Q: The target is a regulatory protein from Streptomyces.

Target sequence: MLAACQRGTLAQFEAHAGNGVEALNQASRARRALGDRRPAVADAWLSSVEALGHAAVGDRRAADKALTTSRAAAEALKESEEPPPWPWVFSFTPDKVTACRVTCGARLGLSDWVIRDDMEALATGHAKQRALLVLDLAAGYLAAGRVDAAFSLASRALDTGLTYRSGRIVERARGVRRTLTTASPPKVVRDFDERLHGVYL

Starting minibinder: MVSKESVEKVLNALKASAKYFSKASPEDKRVMVKSAKYKAIDYFDDVDEKKFDEDRLEKVLSKNDDKKIDKYLSEYI

Computed backbone of the complex, before any changes:
């Protein structure tokens, strides 16, 4: 049980870092460590982790299937409202599946996954998790051609990244900026560039 | 701000990991250290990620001493 939690945590981090193959390997090992014990929280959480892994390797169909599985398990959990028995898996709700789908959509370039669920996705997580999610929203809006909205969101996330001295958030913000190749960026983007120029993390 | 609930969850997870650390294979030890680091980063809002290093976590986990784990985490809160 503890080994499954630890491998699932590593898989989640590897998926967020873009290492989808390693994320899926560790998620598979997490499921093997469970054996025949299948609490609903394990299905909900590990299926979301697998969706992130599939998105990181570009597999839309597998990501969508894993998200469907995760949501079904998470909906079953909300009737219990009991804390999970695992030291590393503290809670898992349908709102976390929605946030996961936003992240998967951003990774897969599926702006309609991102934009449709934007308000629900922002209802969950703590400040640093929300900032990473806001950058996924920004990427989705940018892919839809909504540059001002994208960089308004990215500027909010950058505020959090600078406040918490989070290299992970700042690196993701640079990633969002790199996808905009216009020779004539609007003011919101130029202001964003100035803020990034002096950041060394 | 770091909540009391978040601190307790991370402490319990670190202490649970420490109980099995000495019996773990070298690969499993690396997984335990990385998962502990990443969990702490997720739960603490103002932790400097570069200061929460894996080598020090490995030493703390190898001692399997609840008081040393408490002391270690207090340095990052």
């Amino acid at each position: 049980m503890l080994a499954a939690c630890q491998r699932g945590t590593l898989a989640q981090f590897e998926a967020h870092a873009g290492n989808g193959v390693e994320a899926l390997n560790q998620a598979s090992r997490a499921r093997r460590a469970l054996g025949d014990r299948r609490p609903a929280v394990a299905d909900a959480w590990l299926s979301s982790v697998e969706a992130l892994g599939h998105a990181a390797v570009g597999d839309r169909r597998a990501a969508d299937k894993a998200l469907t599985t995760s949501r079904a398990a998470a909906e079953a959990l909300k009737e219990s409202e009991e804390p999970p028995p695992w030291p590393w898996v503290f809670s898992f709700t349908p709102d976390k599946v929605t946030a996961c789908r936003v992240t998967c959509g951003a990774r897969l370039g599926l702006s309609d996954w991102v934009i449709r669920d934007d308000m629900e996705a922002l209802a969950t997580g703590h400040a640093k998790q929300r900032a990473l999610l806001v950058l996924d929203l920004a990427a989705g809006y940018l892919a839809a051609g909504r540059v001002d909205a994208a960089f308004s969101l990215a500027s909010r996330a950058l505020d959090t990244g600078l406040t918490y001295r989070s290299g992970r958030i700042v690196e993701r913000a640079r990633g969002v900026r790199r996808t905009l190749t216009t020779a004539s960026p609007p003011k919101v983007v130029r202001d964003f560039d100035e803020r990034l120029h002096g950041v060394y993390l | 701000m770091v909540s009391k609930e978040s601190v307790e969850k991370v402490l319990n997870a670190l202490k649970a990991s420490a109980k099995y650390f000495s019996k773990a294979s070298p690969e499993d030890k690396r997984v335990m250290v990385k998962s502990a680091k990443y969990k702490a980063i997720d739960y603490f809002d103002d932790v400097d990620e570069k200061k929460f290093d894996e080598d020090r976590l490995e030493k703390v986990l190898s001692k399997n001493d609840d008081k040393k784990i408490d002391k270690y985490l207090s340095e990052y809160i």

A: Every structure and change in binding here is a computational prediction, not an observation.

Q: The first step is S17P+Y43F. Binder Ser17 hydrogen-bonds to target Gln6, and binder Tyr43 rests on target Phe90. What happens?

A: Predicted binding is weaker, with no reliable pose. Proline cannot donate that hydrogen bond and may distort the first helix, though either edit could be responsible.

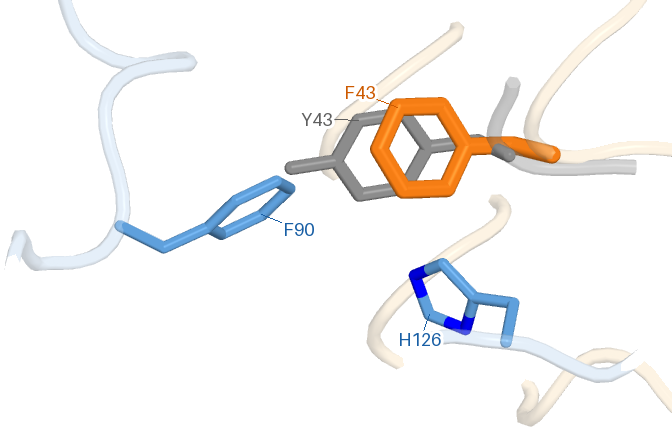
Y43F near target Phe90 and His126, with the old side chain gray, the new orange and the target's residues blue. These views use one predicted model apiece and draw its polar contacts as dashes; the text follows the consensus of the predictions, so the two can differ.

Q: What about K9F+D42E+I77A? Binder Lys9 lies against target Phe90, binder Asp42 bonds to target His126 and Arg168, and binder Ile77 has no lasting contact.

A: This ranks better and becomes the parent sequence. Binder Phe9 meets target Trp88, and binder Glu42 hydrogen-bonds to target Gln129. Aromatic packing plausibly helps, but no edit is isolated.

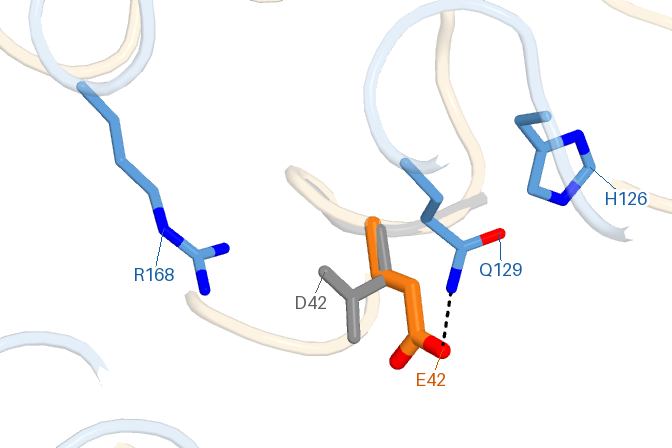
D42E with target His126, Gln129 and Arg168.

Q: And M32W+D45S+D48N? Binder Met32 grazes target Gln6, binder Asp45 leans on target Tyr164, and binder Asp48 has no regular partner.

A: The calculation disfavors it. Binder Trp32 packs against target Gln6, but binder Ser45 only brushes the target, and binder Phe44 loses its backbone bond to target Lys128. The loop after the second helix may be loosening.

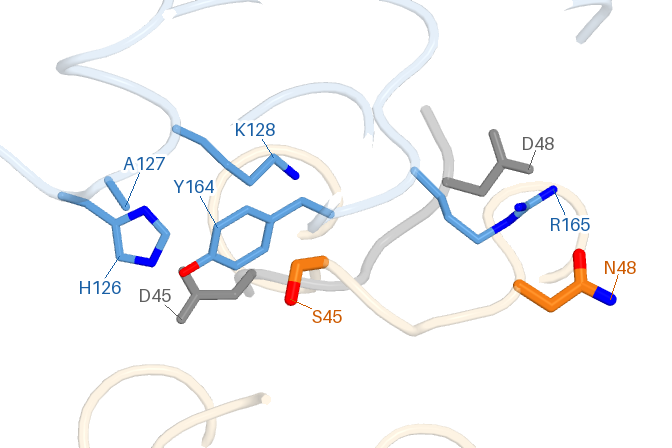
D45S+D48N near target Lys128, Tyr164 and Arg165.

Q: Next is E27F+Y43F. Binder Glu27 forms a salt bridge with target Arg29, and binder Tyr43 now touches target His126.

A: It is a far poorer predicted binder, without a trustworthy pose. Losing the charge pair is a plausible cause, though the tyrosine's hydroxyl goes too.

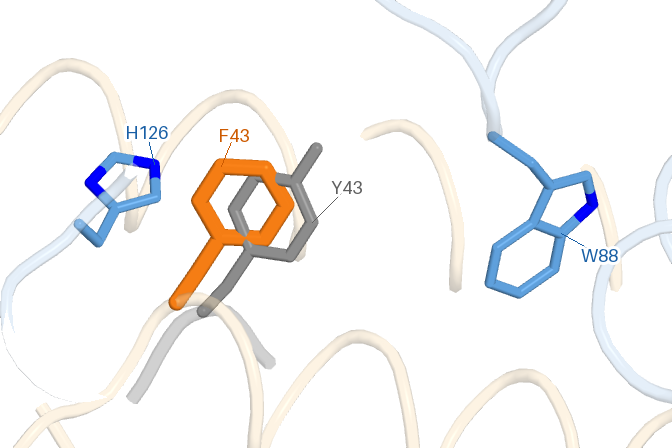
Y43F beside target Trp88 and His126.

Q: How does S17F+D45A fare? Binder Ser17 bonds to target Gln6, and binder Asp45 contacts target Tyr164.

A: It ranks worse, and its placement is uncertain. Like proline, phenylalanine lacks serine's hydroxyl, so that bond may matter, but alanine also removes the loop's carboxylate.

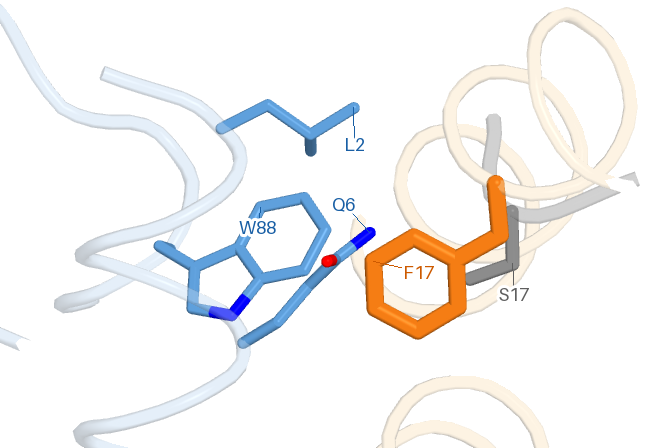
S17F among target Leu2, Gln6 and Trp88.

Q: N12H+E49W changes binder Asn12 and Glu49, neither in steady contact with the target. What follows?

A: Predicted binding weakens, and no dependable pose emerges. The contacts do not explain why.

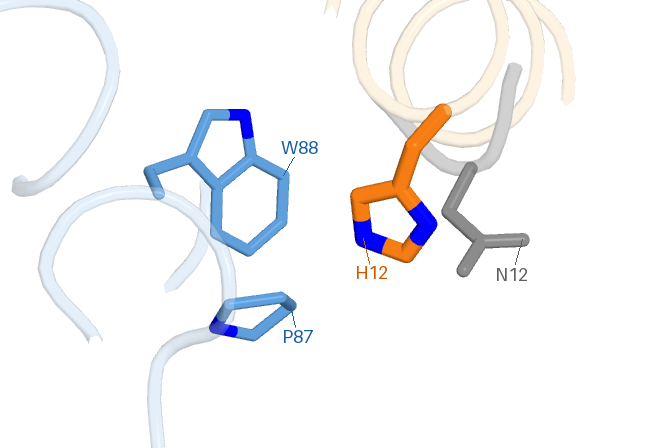
N12H near target Pro87 and Trp88.

Q: In E27L+K39H, binder Glu27 starts paired with target Arg29, and binder Lys39 against target Thr9. The result?

A: It ranks far worse, with no convincing pose. A second uncharged replacement for binder Glu27 points to the salt bridge, although again another edit accompanies it.

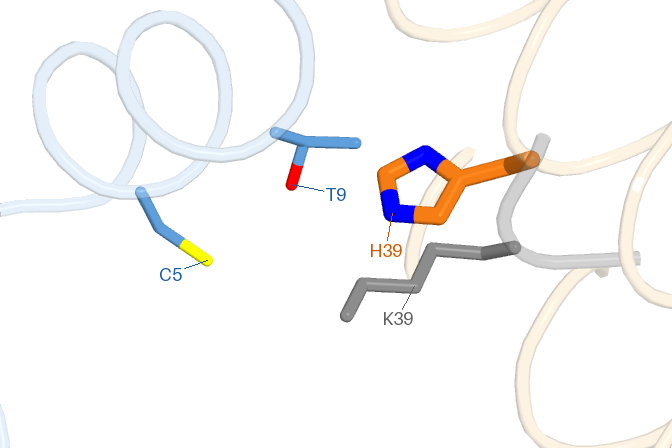
K39H beside target Cys5 and Thr9.

Q: What of I41D+K50F? Binder Ile41 bonds through its backbone to target Lys128, and binder Lys50 skims target Leu201.

A: This is a poorer predicted binder. Binder Asp41 hardly reaches target Arg168, and binder Phe50 finds no stable partner. Aspartate's low helix propensity may contribute.

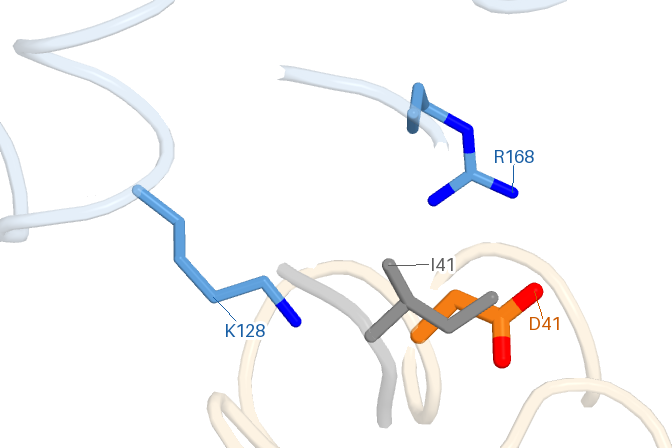
I41D with target Lys128 and Arg168.

Q: Then comes A13F+E42I. Binder Ala13 touches target Trp88, and binder Glu42 hydrogen-bonds to target Gln129.

A: Predicted binding is much stronger, making this the parent sequence. Binder Phe13 reaches target Leu2, Cys5, Gln6 and Trp88, apparently filling space that alanine leaves empty. Binder Ile42 bonds to target Gln129 through its backbone, and binder Asn12 gains a bond to the backbone of target Pro87. The ring is the likelier contributor, though both edits arrive together.

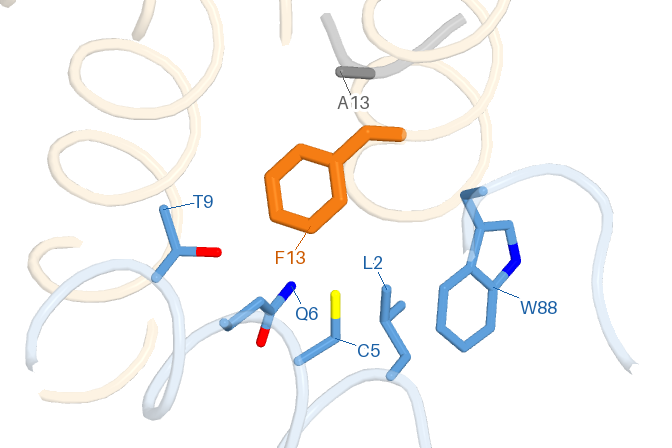
A13F among target Leu2, Cys5, Gln6 and Trp88.

Q: And F13M+Y38F? Binder Phe13 occupies that hollow, while binder Tyr38 lies on target Leu10 and Phe13.

A: The pair is disfavored by the calculation. Binder Phe38 keeps both contacts, but binder Met13 only grazes target Leu2 and Trp88. A flexible chain probably fills the space less well.

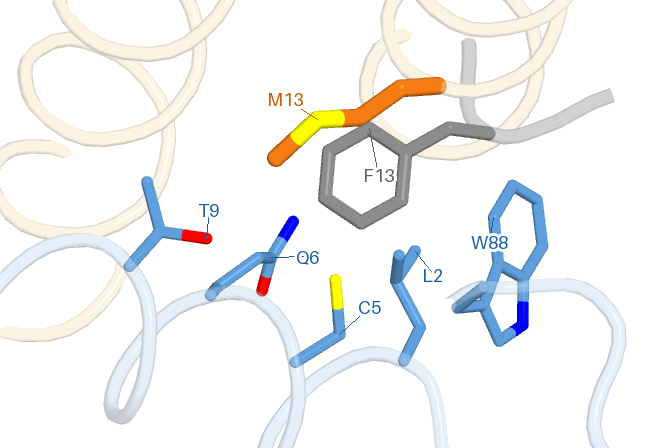
F13M near target Leu2, Cys5, Gln6 and Trp88.

Q: Consider Y38F+K39L+D45E. Binder Tyr38 covers target Leu10 and Phe13, binder Lys39 bonds to target Thr9, and binder Asp45 now nestles against target His126 and Lys128, bonding to the latter and target Gln129.

A: Predicted binding is weaker. Binder Phe38 holds its contacts, binder Leu39 loses the hydrogen bond, and binder Glu45 shifts to target His126 and Ala127. Either polar change could be costly.

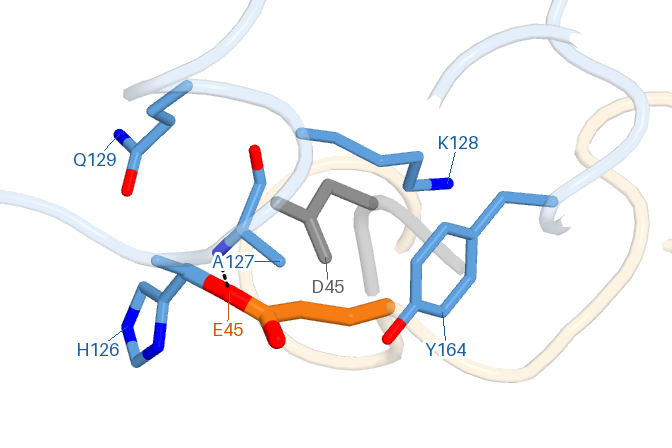
D45E with target His126, Ala127, Lys128 and Gln129.

Q: What about A16E+K37Y+Y38F? Binder Ala16 touches target Leu2 and Trp88, binder Lys37 has no steady partner, and binder Tyr38 sits as before.

A: It ranks worse. The edited positions keep their contacts, but binder Glu49 loses a salt bridge to target Arg168. Placing binder Glu16's charge against nonpolar side chains may also hurt.

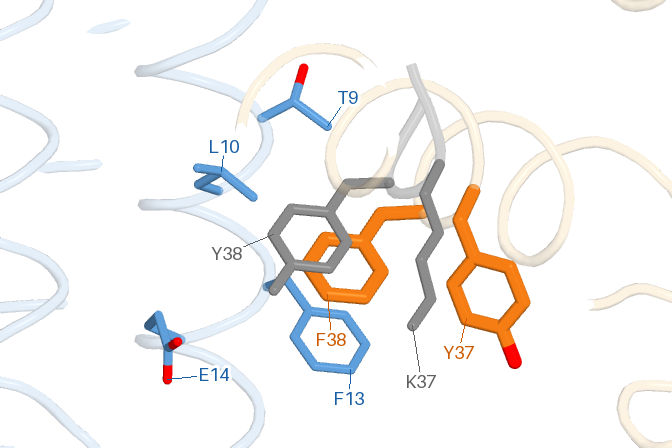
Y38F and K37Y near target Leu10, Phe13 and Glu14.

Q: And K37Y+D45E? Binder Lys37 is unengaged, and binder Asp45 holds the target's stretch from His126 to Gln129.

A: The calculation disfavors this combination. Binder Tyr37 stays unengaged, binder Glu45 bonds to target Ala127 and Tyr164, and binder Glu49 again loses target Arg168. The longer acid may displace the loop.

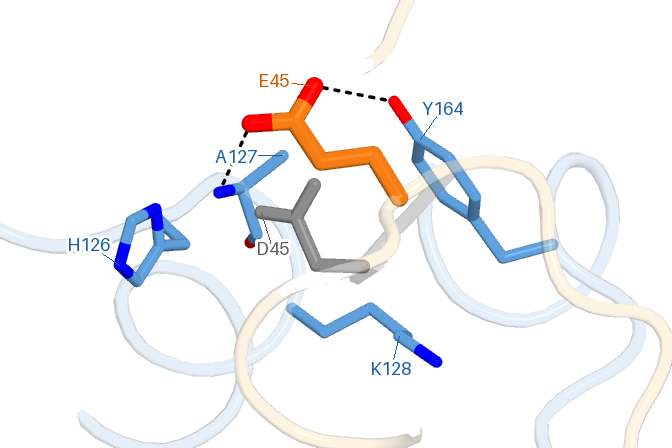
D45E near target Ala127, Lys128 and Tyr164, with the old binder overlaid on the new pose.

Q: Next is F9L+F13L+Y20K. Binder Phe9 rests on target Val89 and Phe90, binder Phe13 fills its hollow, and binder Tyr20 covers target Leu2.

A: The result is a poorer predicted binder. Binder Leu9 touches target Trp88 and Phe90, binder Leu13 keeps only target Trp88, and binder Lys20 scarcely meets target Leu2. This surface seems to prefer broad rings.

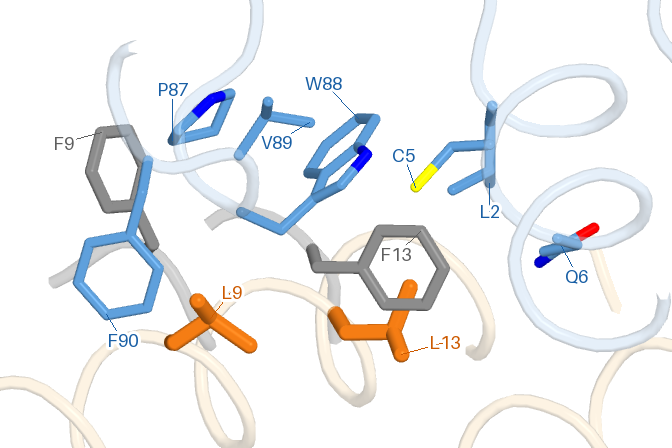
F9L+F13L near target Leu2, Trp88, Val89 and Phe90.

Q: How about E27D+S35L+K39E? Binder Glu27 now bridges target Arg7 and Arg29, binder Ser35 touches target Gln6 and Thr9, and binder Lys39 bonds to that threonine.

A: Predicted binding is far weaker, and the pose moves. Binder Asp27 barely reaches either arginine, binder Leu35 and Glu39 contact target Phe13, and binder Phe9 leaves target Val89 and Phe90. A shorter acid, added bulk and a reversed charge could each contribute.

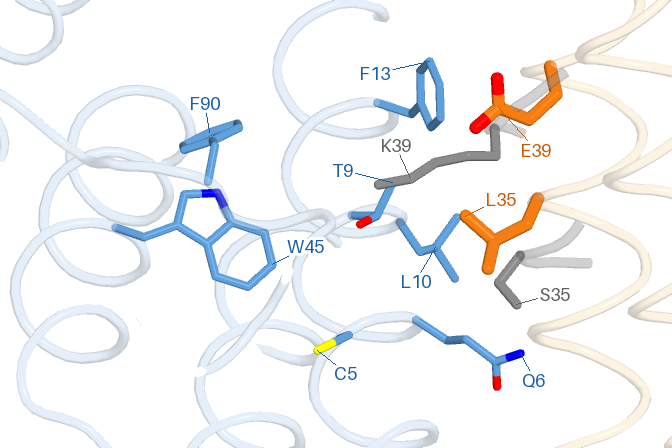
S35L+K39E near target Gln6, Thr9, Leu10 and Phe13.

Q: What does Y38F+I42E do? Binder Tyr38 lies on target Leu10 and Phe13, and binder Ile42's backbone bonds to target Gln129.

A: It is favored by the calculation and becomes the parent sequence. Binder Phe38 adds target Thr9, binder Glu42 hydrogen-bonds to target Gln12 and touches target Phe13, and binder Asp48 pairs with target Arg165. These additions may explain the gain. Y38F also appears in losing steps, so its own effect is unresolved.

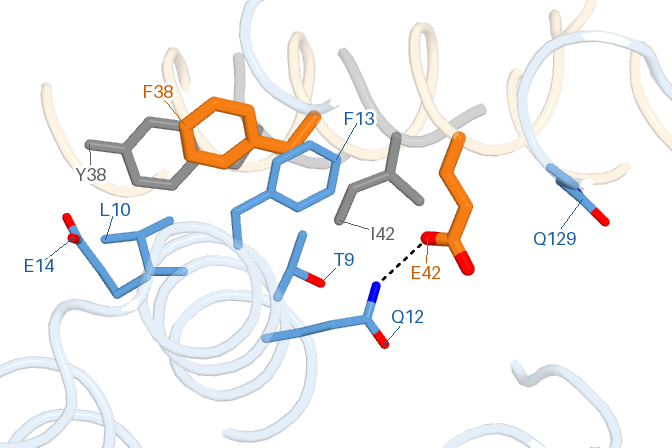
Y38F+I42E with target Thr9, Leu10, Gln12 and Phe13.

Q: And D48S+E49S? Binder Asp48 pairs with target Arg165, while binder Glu49 pairs with target Lys128 and Arg168 and bonds to target Tyr164 and Ser166.

A: It ranks worse. Neither serine keeps a steady contact, and binder Asp45 loses bonds to the target's backbone. The acids probably anchor the loop on this positively charged patch.

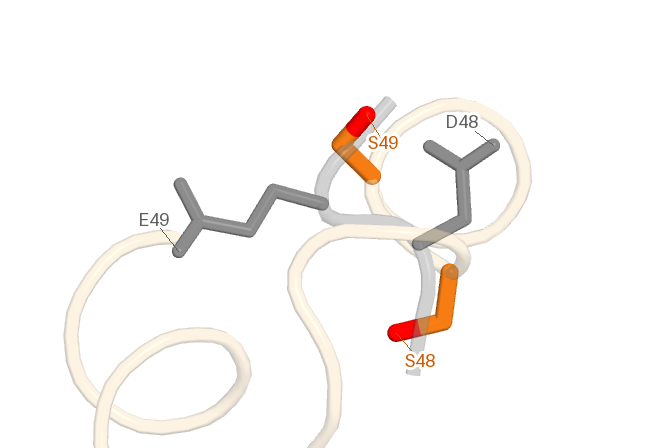
E49S+D48S with the old binder overlaid on the new pose and no target residue near enough to draw.

Q: Which design comes out best?

A: The one carrying K9F+A13F+Y38F+D42E+I77A. It ranks far better than the start, with a confidently predicted interface.

Final sequence: MVSKESVEFVLNFLKASAKYFSKASPEDKRVMVKSAKFKAIEYFDDVDEKKFDEDRLEKVLSKNDDKKIDKYLSEYA

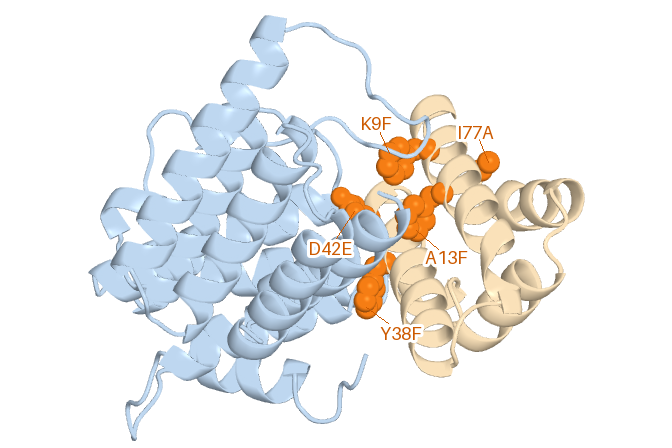
The final complex, with the target pale blue, the binder pale orange and side chains that differ from the start as orange spheres.

Q: What does this target want from a binder?

A: Since edits always come in groups, individual preferences are inferences. On the binder's first helix, the predictions favor aromatic rings at 9, 13 and 20 against target Leu2, Cys5 and Trp88 through Phe90, especially phenylalanine at 13. They also favor alanine at 16 and serine at 17 to bond with target Gln6.

On the second helix, they favor glutamate at 27 for target Arg7 and Arg29, a ring at 38 over target Leu10 and Phe13, and glutamate at 42 for target Gln12. In the following loop, they favor aspartate at 45 against the target's backbone, and acids at 48 and 49 for target Lys128, Arg165 and Arg168.

The calculation disfavors designs that shorten or neutralize binder Glu27, replace binder Ser17 or Lys39, trade the first helix's rings for flexible chains, lengthen binder Asp45, or strip the loop of its negative charge.